# Editing an antibody Fv against a DUF4032 domain-containing protein

The target was a DUF4032 domain-containing protein from unclassified Candidatus Omnitrophota.

Target sequence: MKDLKELLKDKKVVEEINKHLWNESQKAGYSIGLERATDEWLRLYAAEWMKYHNPEGYRKWKEKRKK

Starting Fv, with heavy (HC) and light (LC) chains each numbered sequentially: VH: QVQLVQSGAEVKKPGASVKLSCKASGYTDDYQYTNWVRQAPGQGLEWIGRINSLLNDTSYAQKFQGRATLTADESTSTAYMELSSLRSEDTAVYFCARRESWDSRLALAYWGQGTLVTVSS VL: DIQMTQSPSSLSASVGDRVTITCRASQSVSDYLNWYQQKPGKAPKLLIYAASSLQSGVPSRFSGSGSGTDFTLTISSLQPEDFATYYCQQSYSGESTFGQGTKVEIK

The predicted pose of the binder on its target:
């Protein structure tokens, strides 16, 4: 994925981020907010998700993050 | 170069509203949240809220819920903050700020120059 | 919300001194703790993010440490341009909060 904007337009990705938001907020006892949830999902899970769903995007994503 | 340029100073009477703008330029990734932070004279920094129009997400500090309204116009890369029912204690410099990247723990790397809002009778 | 308490509220030090400022969170913020410098009439400037990561362009005399609830900003050798107010910020909860600030004055 060359553009974070394109990844975040994917309904399946947004759904995964919202699951993360819900789960982590339940553990915390307060809302962690969508900004943190999105940041965490991108940092922790986006690579594996792209590896499975979009291998070409995964390679480009990995190259961009080295910068 | 990333820049955040804010609208000019405002003078308002109690009970009025103010709408401030923050124009972003120089970003290669236009996805970022815009955060709003204020500072009353001689006081510390106070977080107001944040907005991202791509995610259709806005959130506010509890203190400002119901009085602050954050909006954005993606076509002009401009975020807005409106504060209603102004009181003298709303006199402050209002900053917009953005983070640099997703791995920065939401740290606010880029700041506008600030807009002074003075509320006086 | 998560309260951030800085200490001291102010301090005076000489050029060349090692300066230490602490920040305590009312509950764990993991490493979502950021430090800012602010000079009079200016916007805050990010110094440290993720508790200990030095922001690009910030002199290496600034360092951060800690995790969870107790955090420290250190200036290893104070310079004249370091006269400023310093703020910590937690970005862990949905409602971000700042410490009250620490004013550093040069003797």
């Amino acid at each position: 994925m060359k553009d974070l904007k394109e990844l975040l337009k994917d309904k399946k990705v947004v759904e995964e981020i919202n699951k993360h938001l819900w789960n982590e907020s339940q553990k915390a006892g307060y809302s962690i907010g969508l900004e943190r949830a999105t940041d965490e999902w991108l940092r922790l899970y986006a690579a594996e998700w792209m590896k499975y769903h979009n291998p070409e995007g995964y390679r480009k994503w990995k190259e961009k993050r080295k910068k | 170069q990333v820049q955040l340029v804010q609208s000019g100073a405002e003078v308002k009477k109690p009970g009025a509203s103010v709408k401030l703008s923050c124009k972003a330029s120089g970003y290669t990734d236009d996805y970022q949240y815009t955060n709003w932070v204020r500072q009353a004279p001689g006081q510390g920094l106070e977080w107001i809220g944040r907005i991202n129009s791509l995610l259709n997400d806005t959130s506010y500090a509890q203190k400002f819920q119901g009085r602050a309204t954050l909006t954005a116009d993606e076509s002009t890369s401009t975020a807005y903050m409106e504060l209603s029912s102004l009181r003298s204690e709303d006199t402050a410099v209002y900053f917009c700020a953005r983070r640099e990247s997703w791995d920065s723990r939401l740290a606010l790397a880029y700041w506008g120059q600030g807009t002074l809002v003075t509320v006086s009778s | 919300d998560i309260q951030m308490t800085q200490s001291p509220s102010s301090l005076s030090a000489s050029v060349g001194d090692r300066v230490t400022i602490t920040c305590r969170a009312s509950q764990s913020v993991s490493d979502y703790l950021n430090w800012y410098q602010q000079k009079p009439g200016k916007a805050p400037k990010l110094l440290i993010y993720a508790a200990s990561s030095l922001q690009s362009g910030v002199p290496s005399r600034f360092s951060g440490s800690g995790s969870g609830t107790d955090f420290t900003l250190t200036i290893s050798s104070l310079q004249p341009e370091d006269f400023a107010t310093y703020y910590c910020q937690q970005s862990y909860s949905g409602e971000s909060t700042f410490g009250q600030g620490t004013k550093v004055e040069i003797k």

All structures and binding outcomes here came from a prediction model, not from measurement.

## Round 1

With HC p.Arg105Ile/p.Leu106Met, predicted binding ended up about as good as before. HC Arg105 had rested against the target's Arg43, putting two positive charges together. Isoleucine removed that pairing but only grazed target Asp39. HC Met106 kept leucine's contacts with target Glu35 and Arg36 but lost Asp39. Reduced repulsion may have offset reduced packing, and the starting design remained the running best.

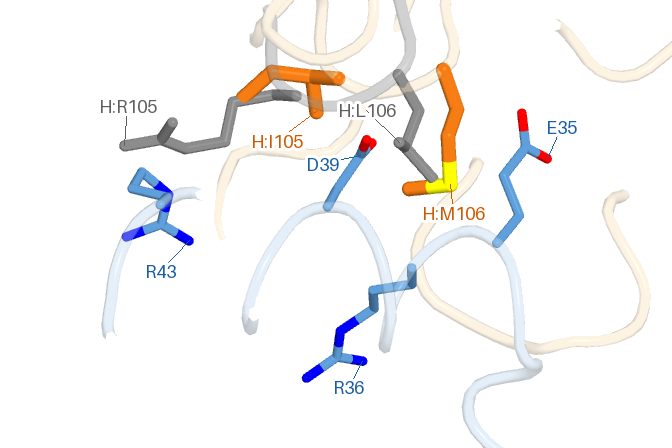
HC p.Arg105Ile/p.Leu106Met near target Glu35, Arg36, Asp39 and Arg43, with old side chains gray, new ones orange and target residues blue. Only one of the repeated predictions is pictured each time, with dashes for its possible hydrogen bonds; the discussion ignores those that don't recur across predictions.

## Round 2

By the model's reckoning, HC p.Tyr33Phe/p.Arg105Pro with LC p.Ser93Arg was a weaker binder than the running best. The original residues had touched target Glu35, Arg43 and Tyr30, respectively. The variant could not be placed reliably on the target, so there were no trustworthy new contacts to explain the loss. The edits were dropped.

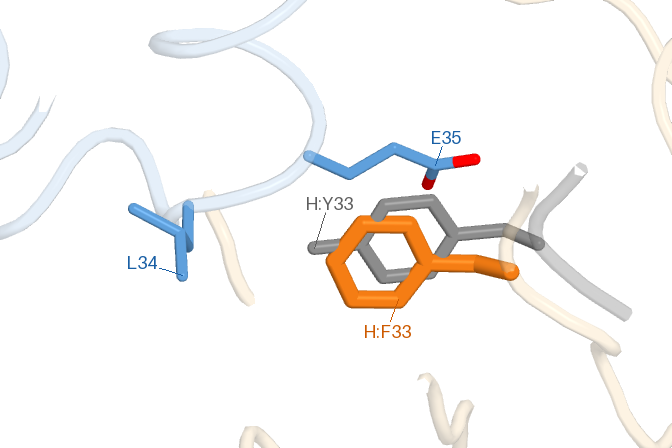
HC p.Tyr33Phe near target Leu34 and Glu35.

## Round 3

HC p.Asp57Asn/p.Trp102Tyr was classified as strongly affinity-enhancing in the prediction. HC Asn57 lay against target Leu34, as aspartate had. HC Tyr102 kept tryptophan's contacts with target Leu4, Asp39 and Leu42, but exchanged Thr38 for Arg43.

HC Tyr31 now met target Thr38 and hydrogen-bonded to Asp39, and HC Asp30 reached target Leu4, although HC Arg99 lost its salt bridge to target Glu35. The smaller ring may have let CDR-H1 settle against the helix. Both edits entered the running best.

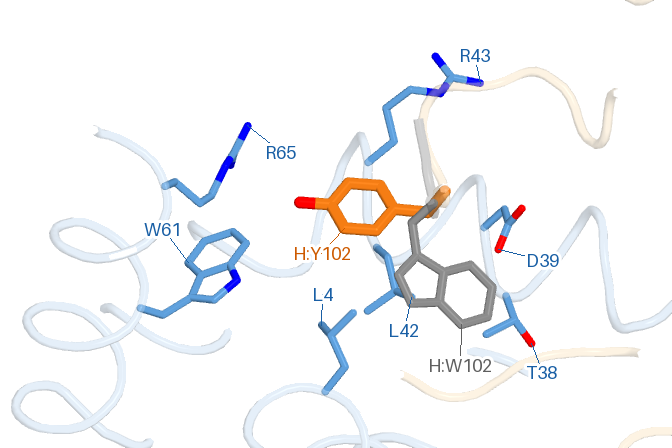
HC p.Trp102Tyr among target Leu4, Thr38, Asp39, Leu42 and Arg43.

## Round 4

Against the running best, HC p.Asp29Trp with LC p.Gly94Tyr lost on predicted affinity. HC Trp29 reached target Leu4, while HC Asp30 lost it. LC Gly94 had made backbone hydrogen bonds with target Ser31 and Ile32; tyrosine kept only the first and leaned on Ser31 and Gly33. The added aromatic contacts and a restored HC Arg99 bridge to target Glu35 apparently did not compensate, so neither edit stayed.

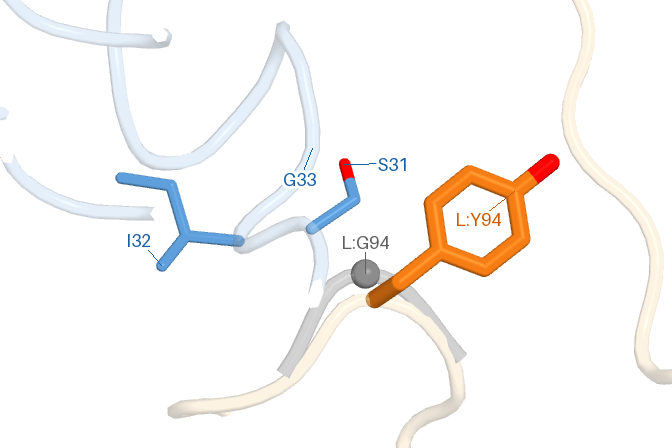
LC p.Gly94Tyr beside target Ser31, Ile32 and Gly33.

## Round 5

As for HC p.Asn35Gln/p.Asn52Ser, the binder ended up binding better in the model. HC Asn35 had hardly reached target Glu35, whereas glutamine, one methylene longer, hydrogen-bonded to it. HC position 52 made no consistent contact either way, but nearby HC Leu55 gained target Leu8. The extra reach was a plausible cause, though it was not tested alone. Both edits were carried forward.

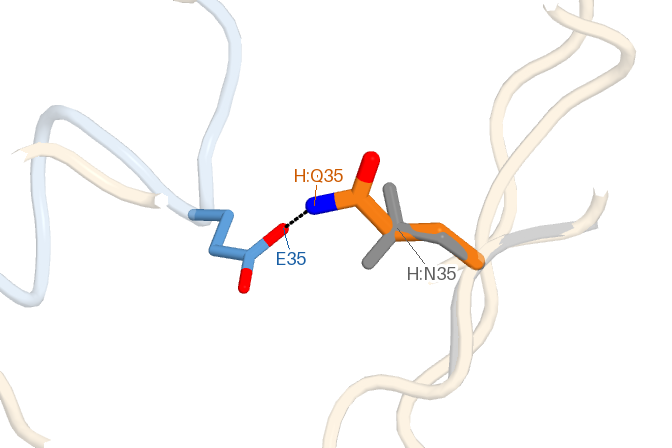
HC p.Asn35Gln beside target Glu35.

## Round 6

The model rated HC p.Gln35Lys/p.Arg105Phe with LC p.Tyr92Gly a stronger binder than the running best. HC Lys35 turned the hydrogen bond to target Glu35 into a salt bridge. HC Phe105 replaced the like charge near target Arg43 with a ring, a natural partner for arginine.

LC Gly92 gave up side-chain packing against target Arg36 but kept the backbone hydrogen bond. LC Gln27 and LC Ser28 both gained target Tyr30, perhaps because removing the ring made room, while LC Gly94 lost its bond to target Ile32. All three edits were kept, with their individual shares unknown.

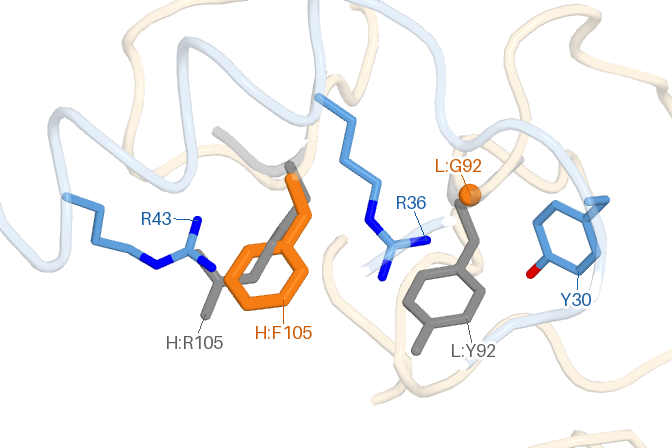
LC p.Tyr92Gly and HC p.Arg105Phe near target Tyr30, Arg36 and Arg43.

## Round 7

HC p.Leu106Ile with LC p.Ser53Thr fell in the affinity-neutral class by prediction. Like methionine earlier, HC Ile106 held target Glu35 and Arg36 but lost Asp39, while HC Arg99 regained its bridge to target Glu35. LC position 53 stayed off the interface. HC position 106 seemed to tolerate several aliphatic shapes, and the running best stood.

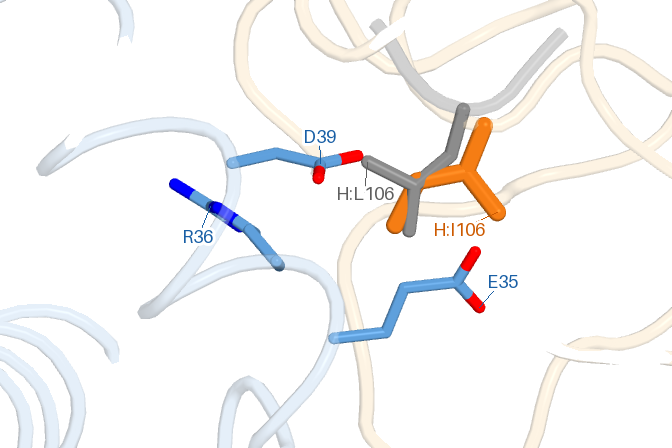
HC p.Leu106Ile near target Glu35, Arg36 and Asp39.

## Round 8

Against the running best, HC p.Tyr33His with LC p.Gly92Tyr lost heavily on predicted affinity. HC His33 still touched target Glu35. The restored LC Tyr92 lay against target Tyr30 and Arg36, but LC Ile2 and LC Gln27 lost Tyr30, and HC Leu55 lost target Leu8. The ring may have crowded out its neighbors, although the histidine could also have hurt. Both were discarded.

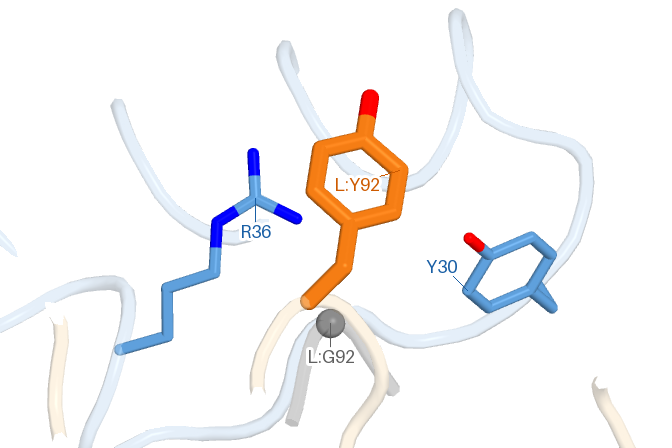
LC p.Gly92Tyr near target Tyr30 and Arg36.

## Round 9

With HC p.Phe105Trp and LC p.Gly94Ile, modelled binding ended up about the same. HC Trp105 covered target Arg43 as phenylalanine had. LC Ile94 preserved the backbone bond to target Ser31 and added contact with Ser31 and Gly33, while HC Leu54 lost target Leu8. The extra bulk brought no evident net benefit and was not kept.

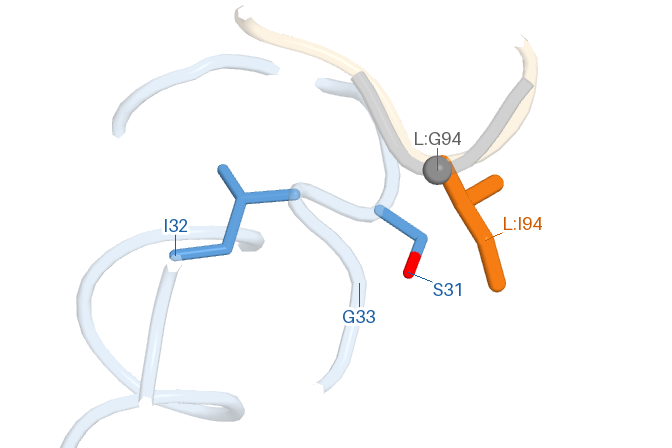
LC p.Gly94Ile beside target Ser31, Ile32 and Gly33.

## Round 10

By the model's reckoning, HC p.Tyr33Ile with LC p.Tyr32Phe bound more weakly than the running best. LC Phe32 still sat against target Arg36 and Glu40 but, lacking the hydroxyl, lost the hydrogen bonds to Glu40 and Arg43. HC Ile33 kept touching target Glu35, while HC Leu55 lost target Leu8. The missing hydrogen bonds were a likely cost, though every variant replacing HC Tyr33 had also fared worse. Both tyrosines stayed.

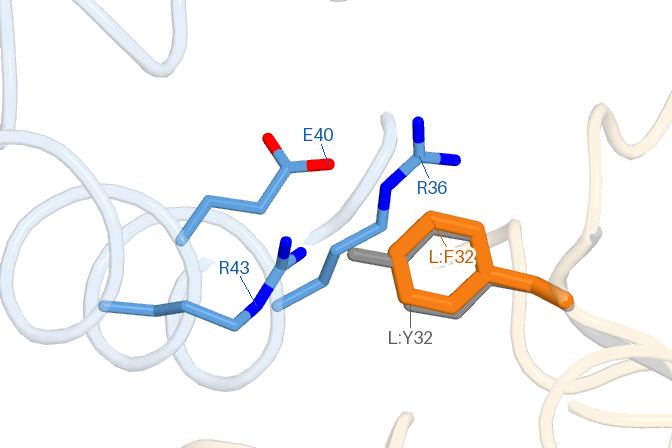
LC p.Tyr32Phe near target Arg36, Glu40 and Arg43.

## Round 11

The predicted classification for HC p.Leu54Lys with LC p.Ser93Phe was affinity-reducing. HC Leu54 had nestled against target Lys5 and Leu8; lysine held neither, perhaps repelled by the target's Lys5 and Lys9. LC Phe93 spread across target Ala28, Tyr30 and Ile32, yet LC Ser28 lost its bond to Tyr30 and HC Leu55 lost target Leu8. Either edit could have been responsible, and both were dropped.

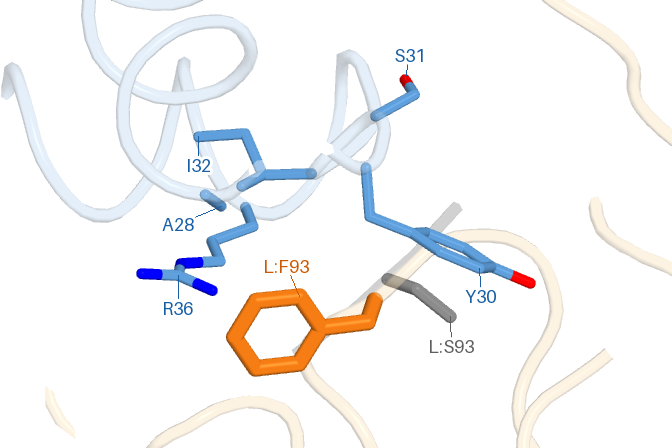
LC p.Ser93Phe near target Ala28, Tyr30 and Ile32.

## Round 12

Against the running best, HC p.Leu54Tyr/p.Leu55Ile with LC p.Ser91Asn tied on predicted affinity. HC Tyr54 kept target Lys5 but lost Leu8, and HC Ile55 kept target Leu8 and Leu34 but lost Thr38. LC Asn91, like serine, only brushed target Arg36. This largely nonpolar patch appeared to accept some reshaping. None of the edits was retained.

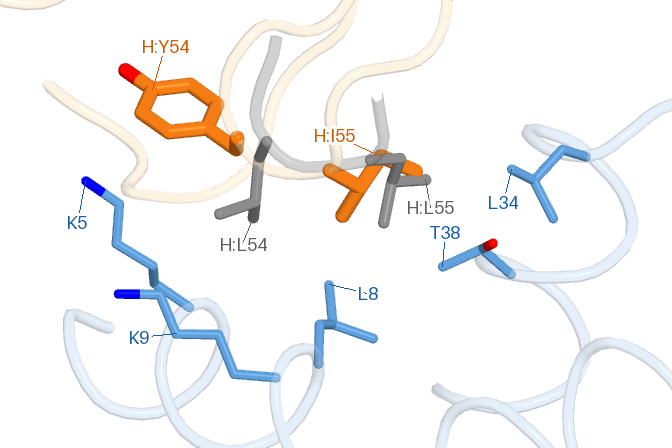
HC p.Leu54Tyr/p.Leu55Ile near target Lys5, Leu8, Leu34 and Thr38.

## Round 13

As for HC p.Asp103Tyr with LC p.Ser28Thr, the binder was predicted to bind about as well as before. HC Tyr103 lay against target Arg43, which aspartate had only skimmed. Other rings already covered that arginine, so another may have been redundant. LC Thr28 kept the backbone bond to target Tyr30. The running best was unchanged.

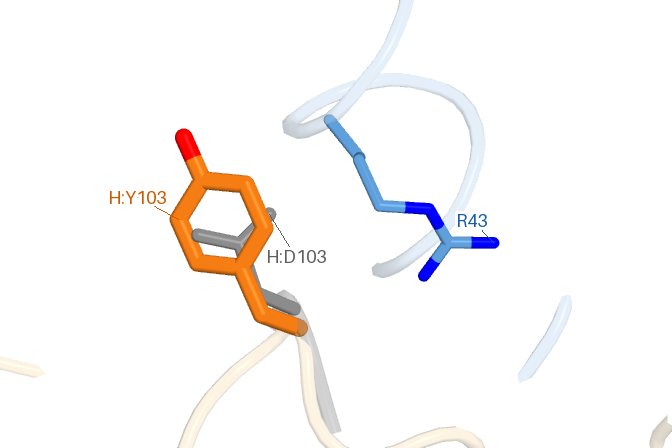
HC p.Asp103Tyr beside target Arg43.

## Round 14

The model judged HC p.Leu54Val with LC p.Ser93Asp about as good a binder as the running best. HC Val54 still reached target Lys5 and Leu8, and LC Asp93 still touched target Tyr30. Smaller nonpolar and small acidic side chains seemed adequate at these respective sites, but neither was adopted.

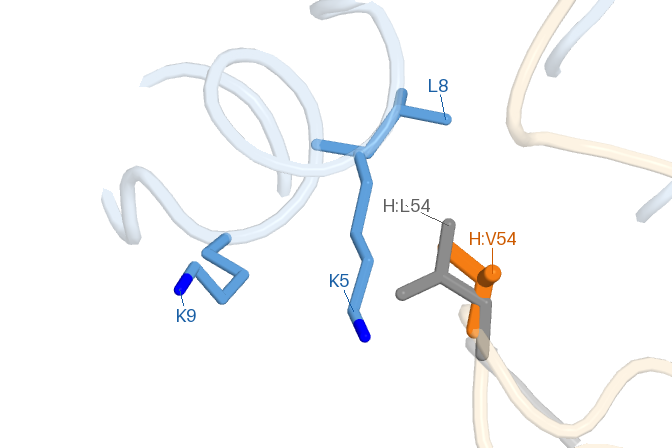
HC p.Leu54Val near target Lys5, Leu8 and Lys9.

## Round 15

HC p.Phe105Ile with LC p.Gly92Tyr/p.Gly94Ser was classed as strongly affinity-reducing by the model. HC Ile105 scarcely met target Arg43, while LC Ser94 kept the backbone bond to target Ser31. LC Tyr92 again contacted target Tyr30 and Arg36, but LC Ser28 lost Tyr30, LC Tyr32 lost packing against target Glu40, and HC Leu106 lost target Asp39.

As in round 8, a large drop accompanied LC Tyr92, making it a suspect, though never an isolated one. The variant was rejected.

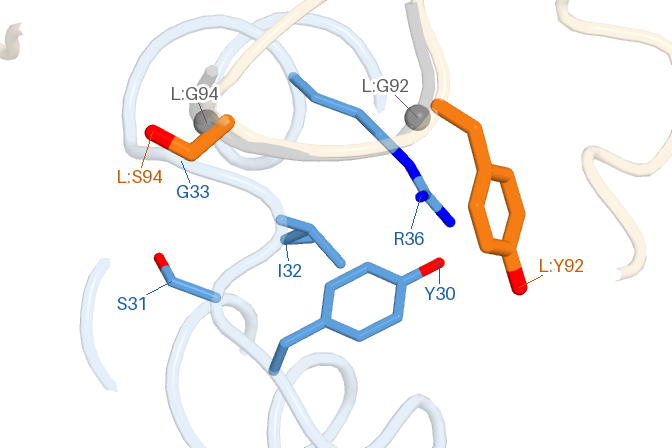
LC p.Gly92Tyr/p.Gly94Ser near target Tyr30, Ser31 and Arg36.

## Round 16

Compared with the running best, HC p.Asn57Asp with LC p.Val29Ile drew level on predicted affinity. HC position 57 touched target Leu34 either way, and LC position 29 stayed at the fringe of target Tyr30. Because this undid one round 3 edit at no apparent cost, HC Tyr102 looked the likelier source of that gain. Neither edit was kept.

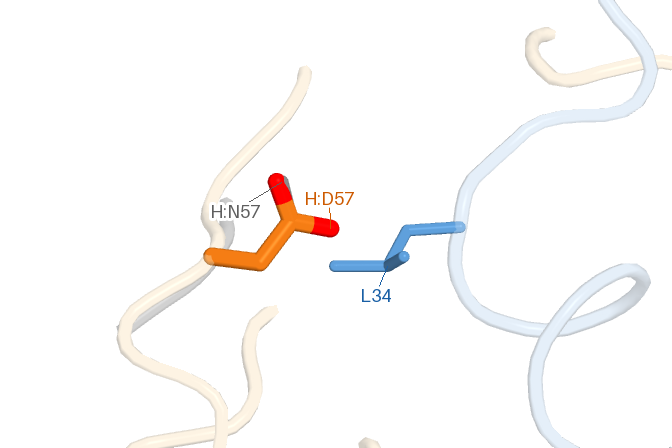
HC p.Asn57Asp beside target Leu34.

## Round 17

With HC p.Asp103Trp and LC p.Gln27Glu, computed binding ended up little changed. HC Trp103 improved on aspartate's slight contact with target Arg43, again without a net gain. LC Glu27 rested on target Tyr30 as glutamine had, suggesting that charge mattered little there. The running best carried on.

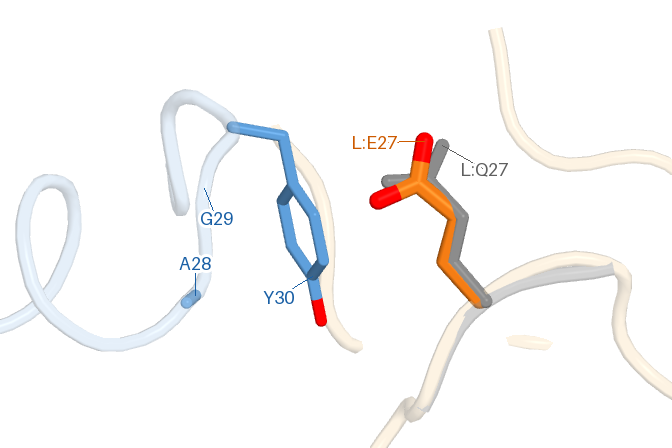
LC p.Gln27Glu near target Ala28, Gly29 and Tyr30.

## Round 18

By the model's reckoning, HC p.Tyr31Phe/p.Lys35Asn matched the running best. HC Phe31 kept target Leu4, Leu8 and Leu42, trading Thr38 for Lys5. HC Asn35 lost the salt bridge to target Glu35, but HC Ser52 hydrogen-bonded to that glutamate and HC Tyr33 to target Asp39. These substitutes may have covered the loss, so the lysine did not appear essential. The edits were not adopted.

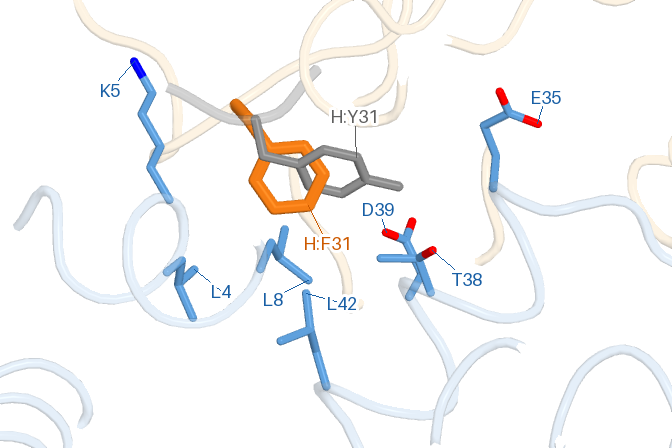
HC p.Tyr31Phe among target Leu4, Lys5, Leu8, Thr38 and Leu42.

## What the predictions favored

The best design overall came from round 6 and carried HC p.Asn35Lys/p.Asn52Ser/p.Asp57Asn/p.Trp102Tyr/p.Arg105Phe with LC p.Tyr92Gly. It was predicted to bind far better than the start, with a confidently modelled interface.

Final sequence: VH: QVQLVQSGAEVKKPGASVKLSCKASGYTDDYQYTKWVRQAPGQGLEWIGRISSLLNNTSYAQKFQGRATLTADESTSTAYMELSSLRSEDTAVYFCARRESYDSFLALAYWGQGTLVTVSS VL: DIQMTQSPSSLSASVGDRVTITCRASQSVSDYLNWYQQKPGKAPKLLIYAASSLQSGVPSRFSGSGSGTDFTLTISSLQPEDFATYYCQQSGSGESTFGQGTKVEIK

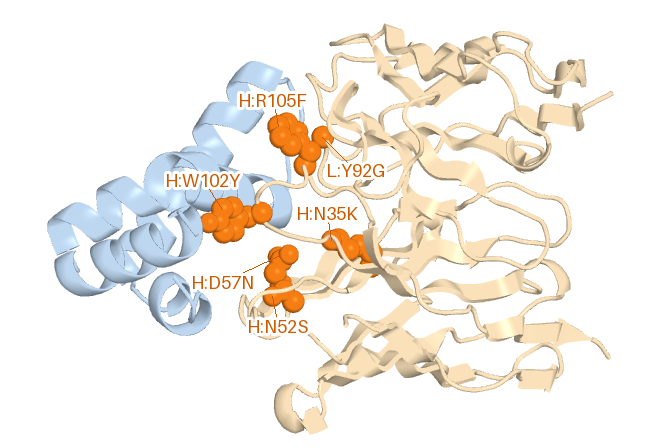
The final complex, with the target pale blue, the binder pale orange and side chains differing from the start as orange spheres.

Over target Leu4, Leu8, Leu34, Thr38 and Leu42, the predictions favored rings at HC 31 and 102, with tyrosine preferred to tryptophan at 102, and uncharged, mostly nonpolar side chains at HC 54 and 55. Target Glu35 suited positive or hydrogen-bonding partners, here HC Lys35 and HC Arg50, with HC Tyr33 alongside. Target Asp39 paired with HC Arg99 and touched the aliphatic HC Leu106. Target Arg43 suited an aromatic at HC 105 and the hydroxyl of LC Tyr32, which also bonded to target Glu40.

Around target Tyr30, Ser31 and Arg36, the model favored backbone hydrogen bonds from LC 28, 92 and 94, with glycine at 92. It argued for avoiding large aromatics at LC 92 to 94, positive charge facing target Lys5 or Arg43, and replacement of HC Tyr33 or LC Tyr32, though all of these lessons rested on combined edits.